# Editing a minibinder against a CBS domain-containing protein

A tyrosine stands on one of the target's helices, with an alanine beside it and an arginine on a nearby loop. It marks the site where an 81-residue minibinder is modelled against a CBS domain-containing protein from Gallionellaceae. All structures and binding effects here are computed, and experiments might show something different.

Target sequence: MPTTLKLKSVQSKSLQIPGAESWHVSAKDPAISVMTDFHWHSSVTVSENSTIDAAIDHMKHTGVRCAFVIDGKMSAVIGMITAYDISGEKPLQHMRLTGTPRADILVKDIMQKISDWHVANLEDIEKATVGDVLKVFTDTGVTHVPVMQTTGSNEQRLRGLLSFAKVKRLLVA

Starting binder: SEEERREFVRRLRRMGTRRVRRAGRAYRRGRITAEEFEERLEEVKRRIRRLARENGINQEDLNSVYRDVVDVYLDFVFDGY

Folding the sequences together gives this model.
């Protein structure tokens, strides 16, 4: 018989604020400390055929500003889409080019295709600092950098993600 | 000159982020709706685009300004990475 979980009341009227400085980094800390590591965490995905309004709602619900785009057969990552893509100039540019109403724009219409990605190698991230990562963001204006790992069979695997918003949040403390 | 261009880009960024932050505070206080806040973001983007075009701002600098302006907007509407 499985154990039934029983809840109990808190016996105090107040609690000590949980203290943790582990959410803070400095520019000299290893870059790996600010990478979202997909070895330990699931990535958030959206279908290429979702509308951008549905995609942004999903990203809000899951707490991410970047989702990986999977093909219509749900078999492979073919791109990524960010909240910045959706809230930036791409939807307007697409409407002007195609006449498509905003509500009908699909993720595949404005996503960052995998062939257009500029990525970091895990080996380089393992040698870099948070400051190096911040410099990439400040110099380029990109919002997210995928991190790739080459396996023993020379296959590239999506290993992690660097986020401008995450780095800034962790440095602010 | 390049120095004048960098200063103008800084001014665009400051103007854009300040305007969006003001609208975001109004949204958080319930004085405008989410739809109205999005409309204000679009107004700021239009103004930046016009000023960038008029002053010959390259696409890389423009993208950087848009990223920072949209980043302020996103901080009001959801948190995430």
């Amino acid at each position: 018989m499985p154990t039934t979980l029983k809840l109990k009341s808190v016996q105090s009227k107040s609690l000590q604020i949980p203290g943790a400085e582990s959410w803070h980094v400095s520019a000299k800390d290893p870059a790996i400390s600010v990478m979202t590591d997909f070895h330990w965490h699931s990535s958030v995905t959206v279908s290429e055929n979702s509308t951008i309004d549905a995609a942004i709602d999903h990203m809000k619900h899951t707490g991410v500003r970047c989702a990986f785009v999977i093909d219509g057969k749900m078999s492979a990552v073919i791109g990524m889409i960010t909240a910045y893509d959706i809230s930036g100039e791409k939807p307007l540019q697409h409407m002007r080019l195609t006449g498509t109403p905003r509500a009908d724009i699909l993720v595949k219409d404005i996503m960052q295709k995998i062939s257009d990605w500029h990525v970091a190698n895990l080996e380089d991230i393992e040698k870099a600092t948070v400051g190096d990562v911040l410099k990439v963001f400040t110099d380029t204006g990109v919002t997210h950098v995928p991190v790739m790992q080459t396996t023993g069979s020379n296959e590239q695997r999506l290993r992690g993600l660097l986020s401008f918003a995450k780095v800034k949040r962790l440095l602010v403390a | 000159s390049e120095e004048e261009r960098r200063e103008f880009v800084r001014r665009l960024r400051r103007m854009g982020t300040r305007r969006v932050r003001r609208a975001g505070r109004a949204y958080r206080r319930g004085r405008i709706t989410a739809e109205e806040f999005e409309e204000r973001l679009e107004e700021v983007k239009r103004r930046i685009r016009r000023l960038a075009r008029e002053n010959g701002i390259n696409q890389e600098d423009l993208n950087s300004v848009y990223r920072d302006v949209v980043d302020v907007y996103l901080d009001f509407v959801f948190d995430g990475y």

The binder's third helix lies across that tyrosine, the target's Y84, while its second helix reaches the target's S87, G88 and E89. Each variant is built on and compared with the template, the best design so far. Edits always refer to binder residues.

## E38R and V77L

Is the E38R/V77L variant predicted to bind less well than the starting design? No, it binds better in the model and becomes the template.

On helix 2, E38 only grazes the target's R102, whereas R38 rests against it despite their like charges. On helix 3, L77 brushes the target's I56 as well as the K60 that valine reached. The binder's Y27 gains a hydrogen bond to that lysine, and its Y81 leaves the target's V64. These contacts do not clearly explain the gain, and neither edit can take sole credit.

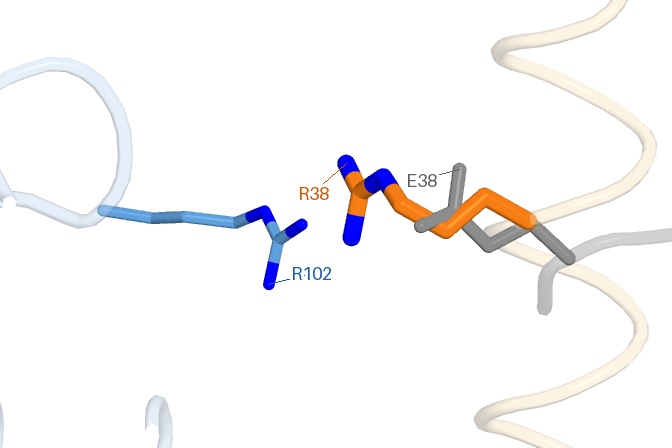
E38R beside the target's R102, with the old side chain gray, the new one orange and target residues blue. Each close-up shows one of several predicted models, with close polar atoms joined by dashes; the text counts only contacts that most of the models share.

## V70Y and F78W

How would you describe the predicted impact of V70Y with F78W? Strongly negative, most likely.

V70, on helix 3, nestles against the target's Y84 and S87. F78, in the final loop, covers the target's I56, M59, K60, V64 and R65. With both enlarged, the model cannot place the binder reliably. Crowding is plausible, but this pair cannot show where.

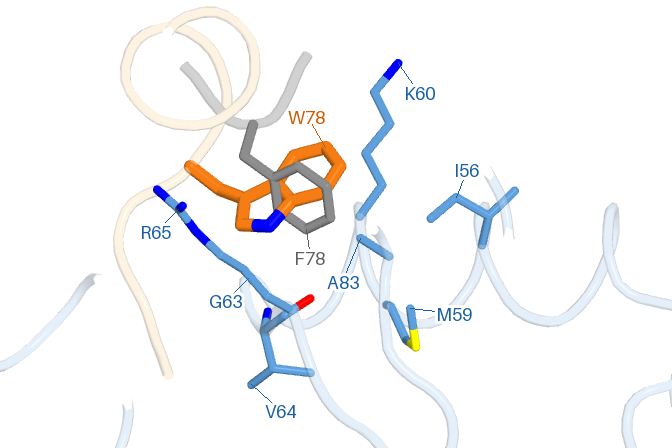
F78W among the target's I56, M59, K60, V64 and R65.

## K45N and R67V

How is modelled binding affected by K45N with R67V? It isn't, really, and the template stays.

K45, on helix 2, hydrogen-bonds to the backbone of the target's S87 and G88 and forms a salt bridge with E89. Asparagine keeps only glancing contact. R67, on helix 3, bonds to the target's G141 backbone and lies against T143 and F164, of which valine keeps just T143. A new contact between the binder's E42 and the target's L92 may partly compensate.

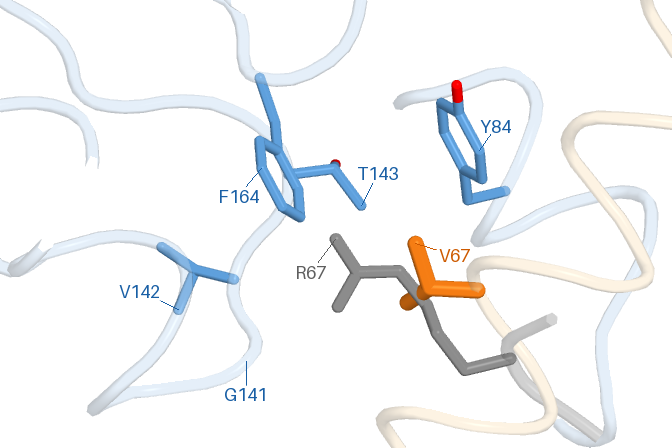
R67V near the target's G141, T143 and F164.

## V70F

Is V70F likely to harm predicted binding? Yes, severely.

Replacing the valine that meets the target's Y84 and S87 leaves no trustworthy binding geometry. This edit stands alone, suggesting that the space is too tight for an aromatic ring, which could also explain the V70Y result.

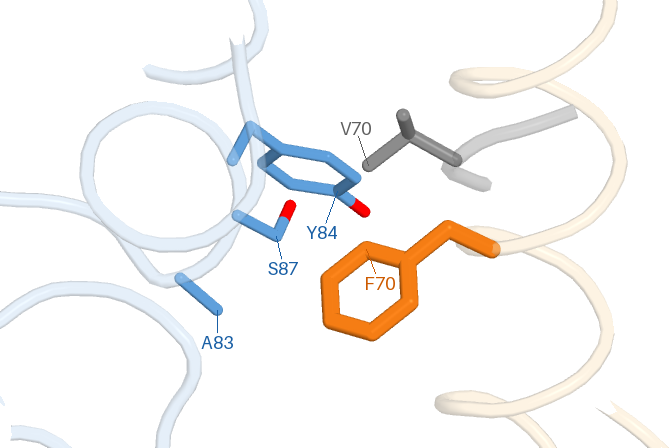
V70F beside the target's A83, Y84 and S87.

## R67M

Quick check on R67M in the model: gain, loss, or wash? A wash, so the template stands.

Methionine gives up arginine's contacts with the target's G141 and F164, keeps T143 and adds Y84. Its long, flexible side chain may recover through nonpolar contact what it loses in hydrogen bonding.

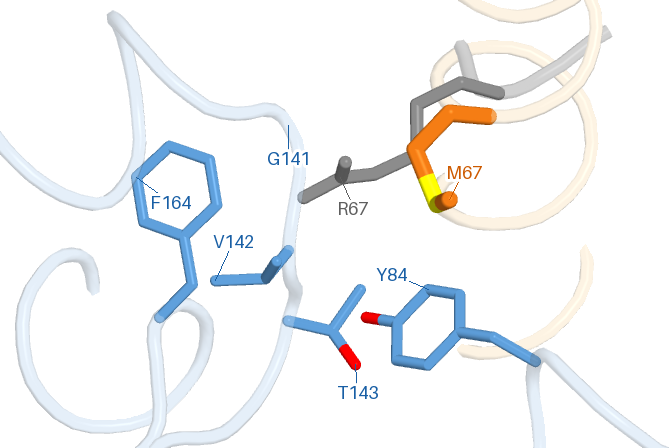
R67M with the target's Y84, G141, T143 and F164.

## Y27E and F78W

Would the Y27E/F78W variant be predicted to bind more weakly than the template, or more strongly? Probably neither, so it is not adopted.

On helix 1, E27 loses tyrosine's hydrogen bond to the target's K60. W78 keeps phenylalanine's contacts, adds the target's G63 and A83, and hydrogen-bonds with V64 and R65. The effects might cancel. Still, tryptophan fits here, which points to V70Y as the trouble in the earlier pair.

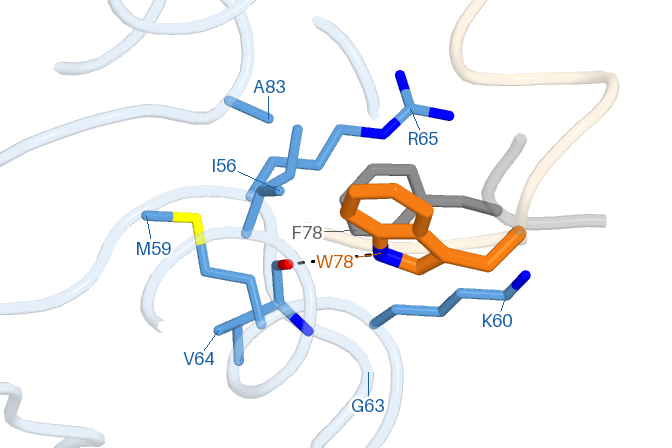
F78W with the target's I56, M59, K60, G63, V64, R65 and A83.

## L74Q

Is the L74Q variant expected to bind less well than the template? Yes, far less well.

L74, on helix 3, sits among the target's R65, A83 and Y84. With glutamine, no dependable complex emerges. Burying a polar amide is costly without hydrogen-bond partners, so this spot probably needs a nonpolar side chain.

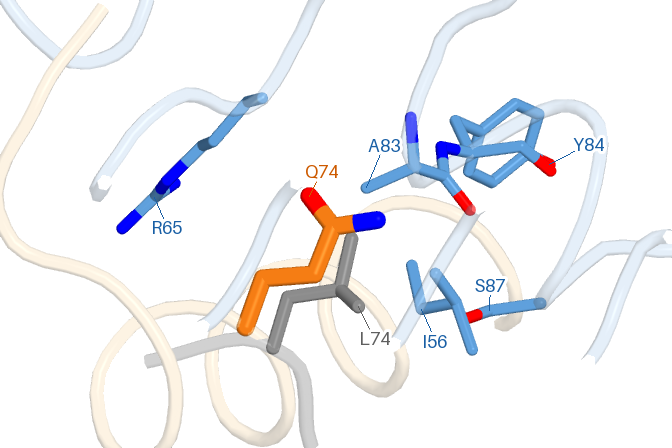
L74Q near the target's R65, A83 and Y84.

## L74Y

How would you describe the modelled impact of L74Y? Very negative, most likely.

Leucine's fit against the target's R65, A83 and Y84 again gives way to an uncertain placement of the binder. Tyrosine offers ample nonpolar surface, but its rigid ring is probably too large for this space.

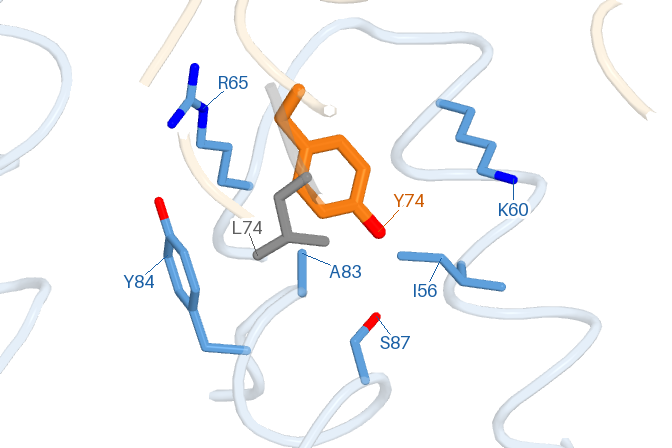
L74Y amid the target's I56, R65, A83 and Y84.

## L77M

How is predicted binding affected by L77M? Negatively, and leucine stays.

Leucine merely skims the target's I56 and K60, while methionine settles against K60. The binder's Y81 gains contacts, but its R67 loses the bond to the target's G141. The contacts give no clear reason for the decline, and closer contact evidently need not help.

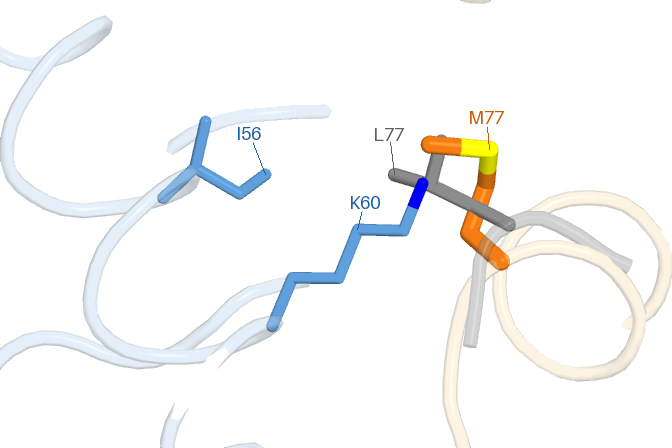
L77M beside the target's I56 and K60.

## K45Q

Is K45Q likely to harm modelled binding? No, it is likely neutral, and the template is unchanged.

Glutamine keeps the hydrogen bond to the target's S87 backbone but loses the G88 bond and the E89 salt bridge. Lysine's charge seems to contribute little, perhaps because water competes well for such partners.

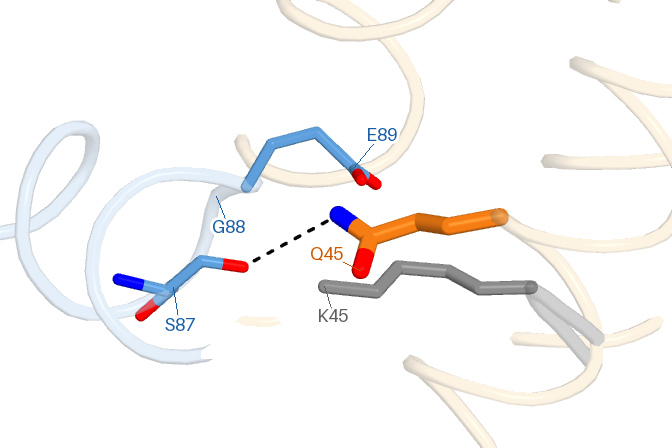
K45Q near the target's S87, G88 and E89.

## R67W

What does the model make of R67W: gain, loss, or wash? A loss.

Tryptophan lies against the target's Y84, T143 and F164 but drops the bond to G141. Methionine loses that bond without penalty, so the ring's bulk or rigidity may be the difficulty. New contacts from the binder's G80 and Y81 do not rescue it.

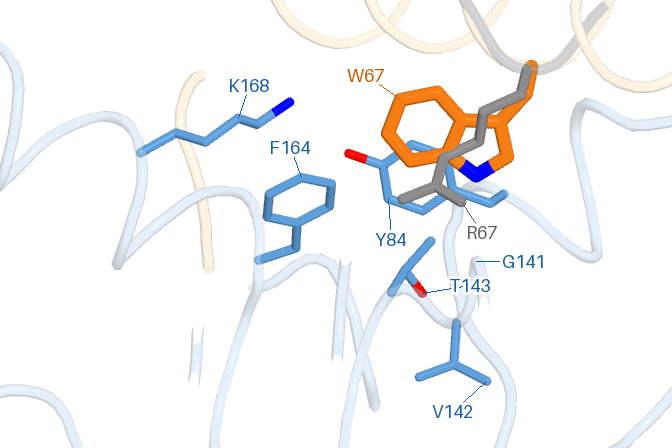
R67W with the target's Y84, G141, T143 and F164.

## V70S and Y81A

Would the V70S/Y81A variant bind more weakly than the template, or more strongly? More weakly, by prediction.

S70 still meets the target's Y84 but loses S87, and the binder's K45 loses its salt bridge. Position 81, at the binder's tail, makes no lasting contact before or after. Serine may underfill valine's space, though the edits are not separated.

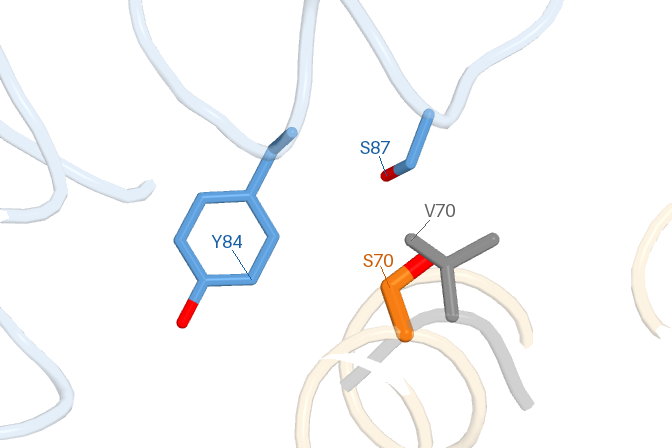
V70S beside the target's Y84 and S87.

## K45L

Is the K45L variant predicted to bind less well than the template? No, it is predicted to bind better, and it becomes the new template.

Leucine trades lysine's hydrogen bonds and salt bridge for nonpolar contact with the target's G88 and L92. The binder's L41 now meets the target's S87, and its E42 touches L92 and pairs with R102. Glycine leaves an open surface that leucine may cover well, seating helix 2 more snugly.

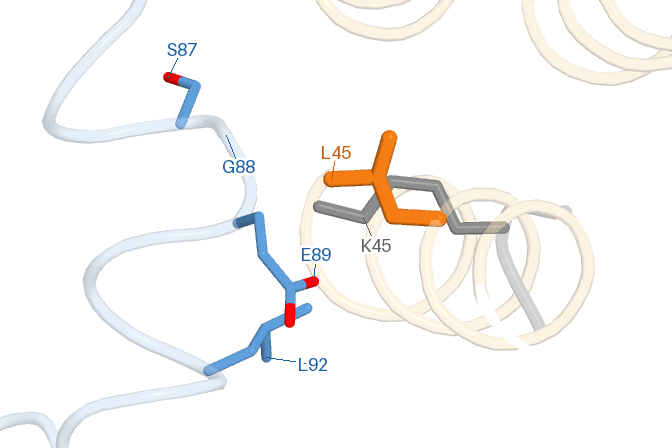
K45L with the target's S87, G88, E89 and L92.

## Y66L and R67L

How would you describe the predicted impact of Y66L with R67L? Negative, most likely.

On helix 3, L66 loses tyrosine's contact with the target's E89. In this template, R67 hydrogen-bonds to the backbone of the target's F137 and V142. Leucine cannot, although it keeps Y84, T143 and F164. The binder's L41 and L45 also lose their contacts, so the damage may extend to helix 2.

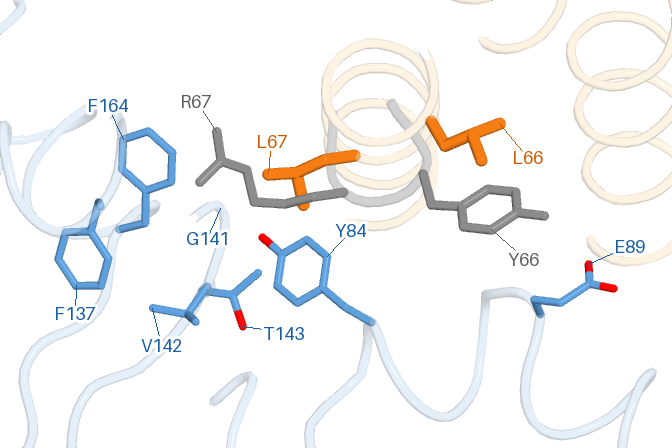
R67L and Y66L near the target's Y84, E89, F137, V142, T143 and F164.

## R67A and L77A

How is computed binding affected by R67A with L77A? Very negatively.

A67 retains none of arginine's steady contacts. A77 only brushes the target's K60, where L77 makes a backbone hydrogen bond, and the binder's F78 leaves the target's M59. Trimming both side chains probably removes too much support from helix 3, though their shares are unknown.

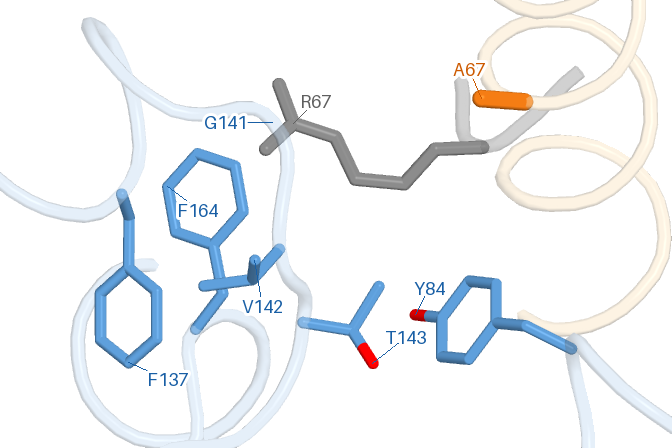
R67A near the target's Y84, F137, V142, T143 and F164.

## R67L

Is R67L alone likely to harm predicted binding? Yes, it is likely harmful.

Leucine touches the target's Y84 and T143 but loses G141, F164 and the bonds to F137 and V142. This edit could therefore account for the decline seen with Y66L. Valine and methionine are tolerated in the earlier template, so arginine may matter more in its present arrangement.

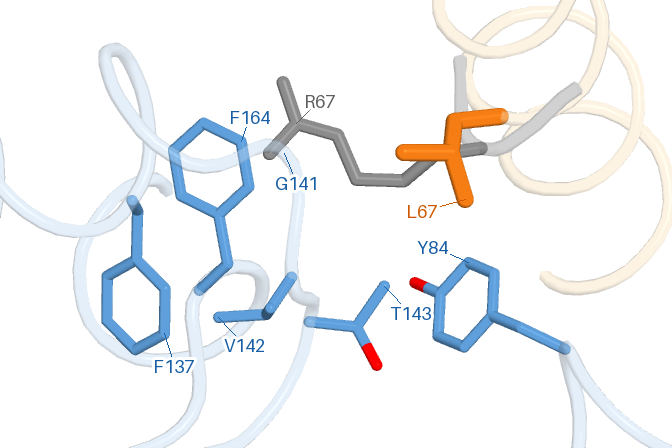
R67L with the target's Y84, F137, G141, V142, T143 and F164.

## L74A

A quick prediction for L74A: gain, loss, or wash? A loss, though milder than glutamine or tyrosine causes in the earlier template.

Alanine scarcely reaches the target's R65 and Y84 and loses A83, while the binder's R67 also leaves Y84. The binder's F78 picks up A83, but a gap probably remains. Underfilling this space seems less disruptive than adding polarity or bulk.

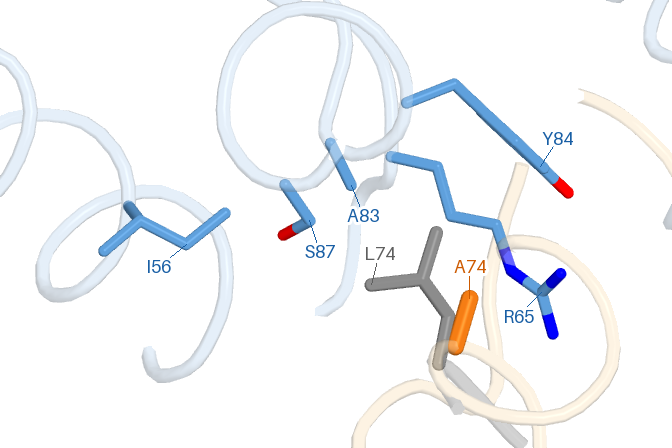
L74A among the target's R65, A83 and Y84.

## L45Y and D75E

Would the L45Y/D75E variant be expected to bind more weakly than the template, or more strongly? Much more weakly, most likely.

Y45 keeps the target's G88 and bonds to the S87 backbone, but loses L92. On helix 3, the longer E75 loses aspartate's salt bridge with the target's R65. The binder's E42 also parts from the target's R102, and its V70 from S87. Both helices appear unsettled, and either edit could be responsible.

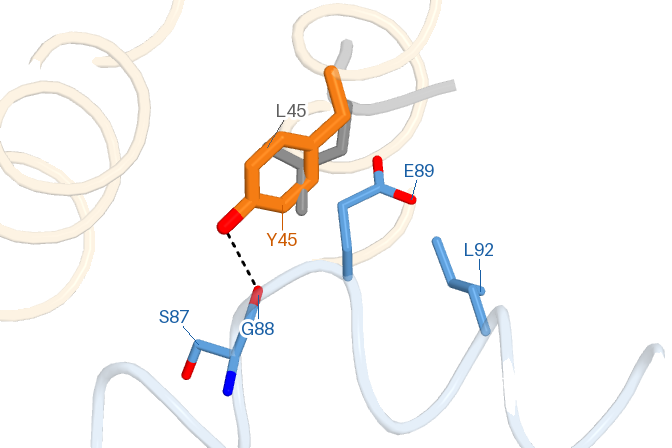
L45Y beside the target's S87, G88, E89 and L92.

## The best design

The best design carries E38R, K45L and V77L. Its interface is modelled with confidence, and it is predicted to bind far better than the starting design.

Final binder: SEEERREFVRRLRRMGTRRVRRAGRAYRRGRITAEEFRERLEEVLRRIRRLARENGINQEDLNSVYRDVVDVYLDFLFDGY

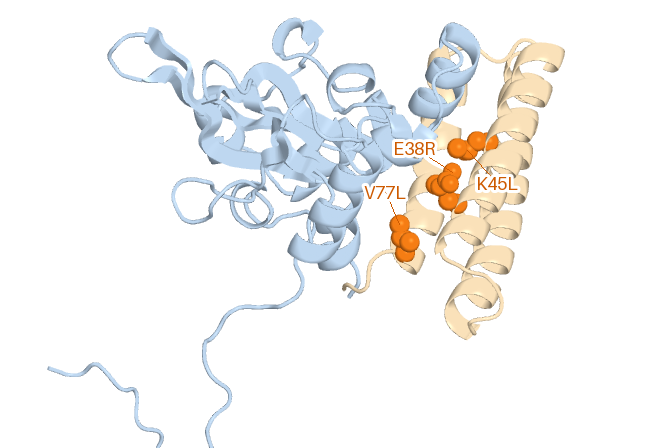
The final complex, with the target pale blue, the binder pale orange and the side chains that differ from the start as orange spheres.

## What this target wants

The predictions favor a close nonpolar fit around the target's Y84, with compact valine at binder position 70 and leucine at 74. They argue strongly against aromatic rings at either position and glutamine at 74, and more mildly against alanine at 74. Aromatic bulk belongs at 78, where phenylalanine, and apparently tryptophan, can cover the target's I56, M59 and K60.

Acidic side chains flank this core in the models: D71 pairs with the target's R65 and K168, and D75 with R65, although neither is tested alone. At 67, arginine is the safest choice for reaching the target's backbone at F137 and V142. Methionine is tolerated in one template, whereas leucine and tryptophan fare worse.

On helix 2, the predictions favor leucine at 45, against the target's G88 and L92, over a charged or polar side chain. R38 and L77 are favored as a pair, and methionine at 77 is best avoided. Throughout, the models appear to reward a side chain that fits its space more than one that simply adds contacts.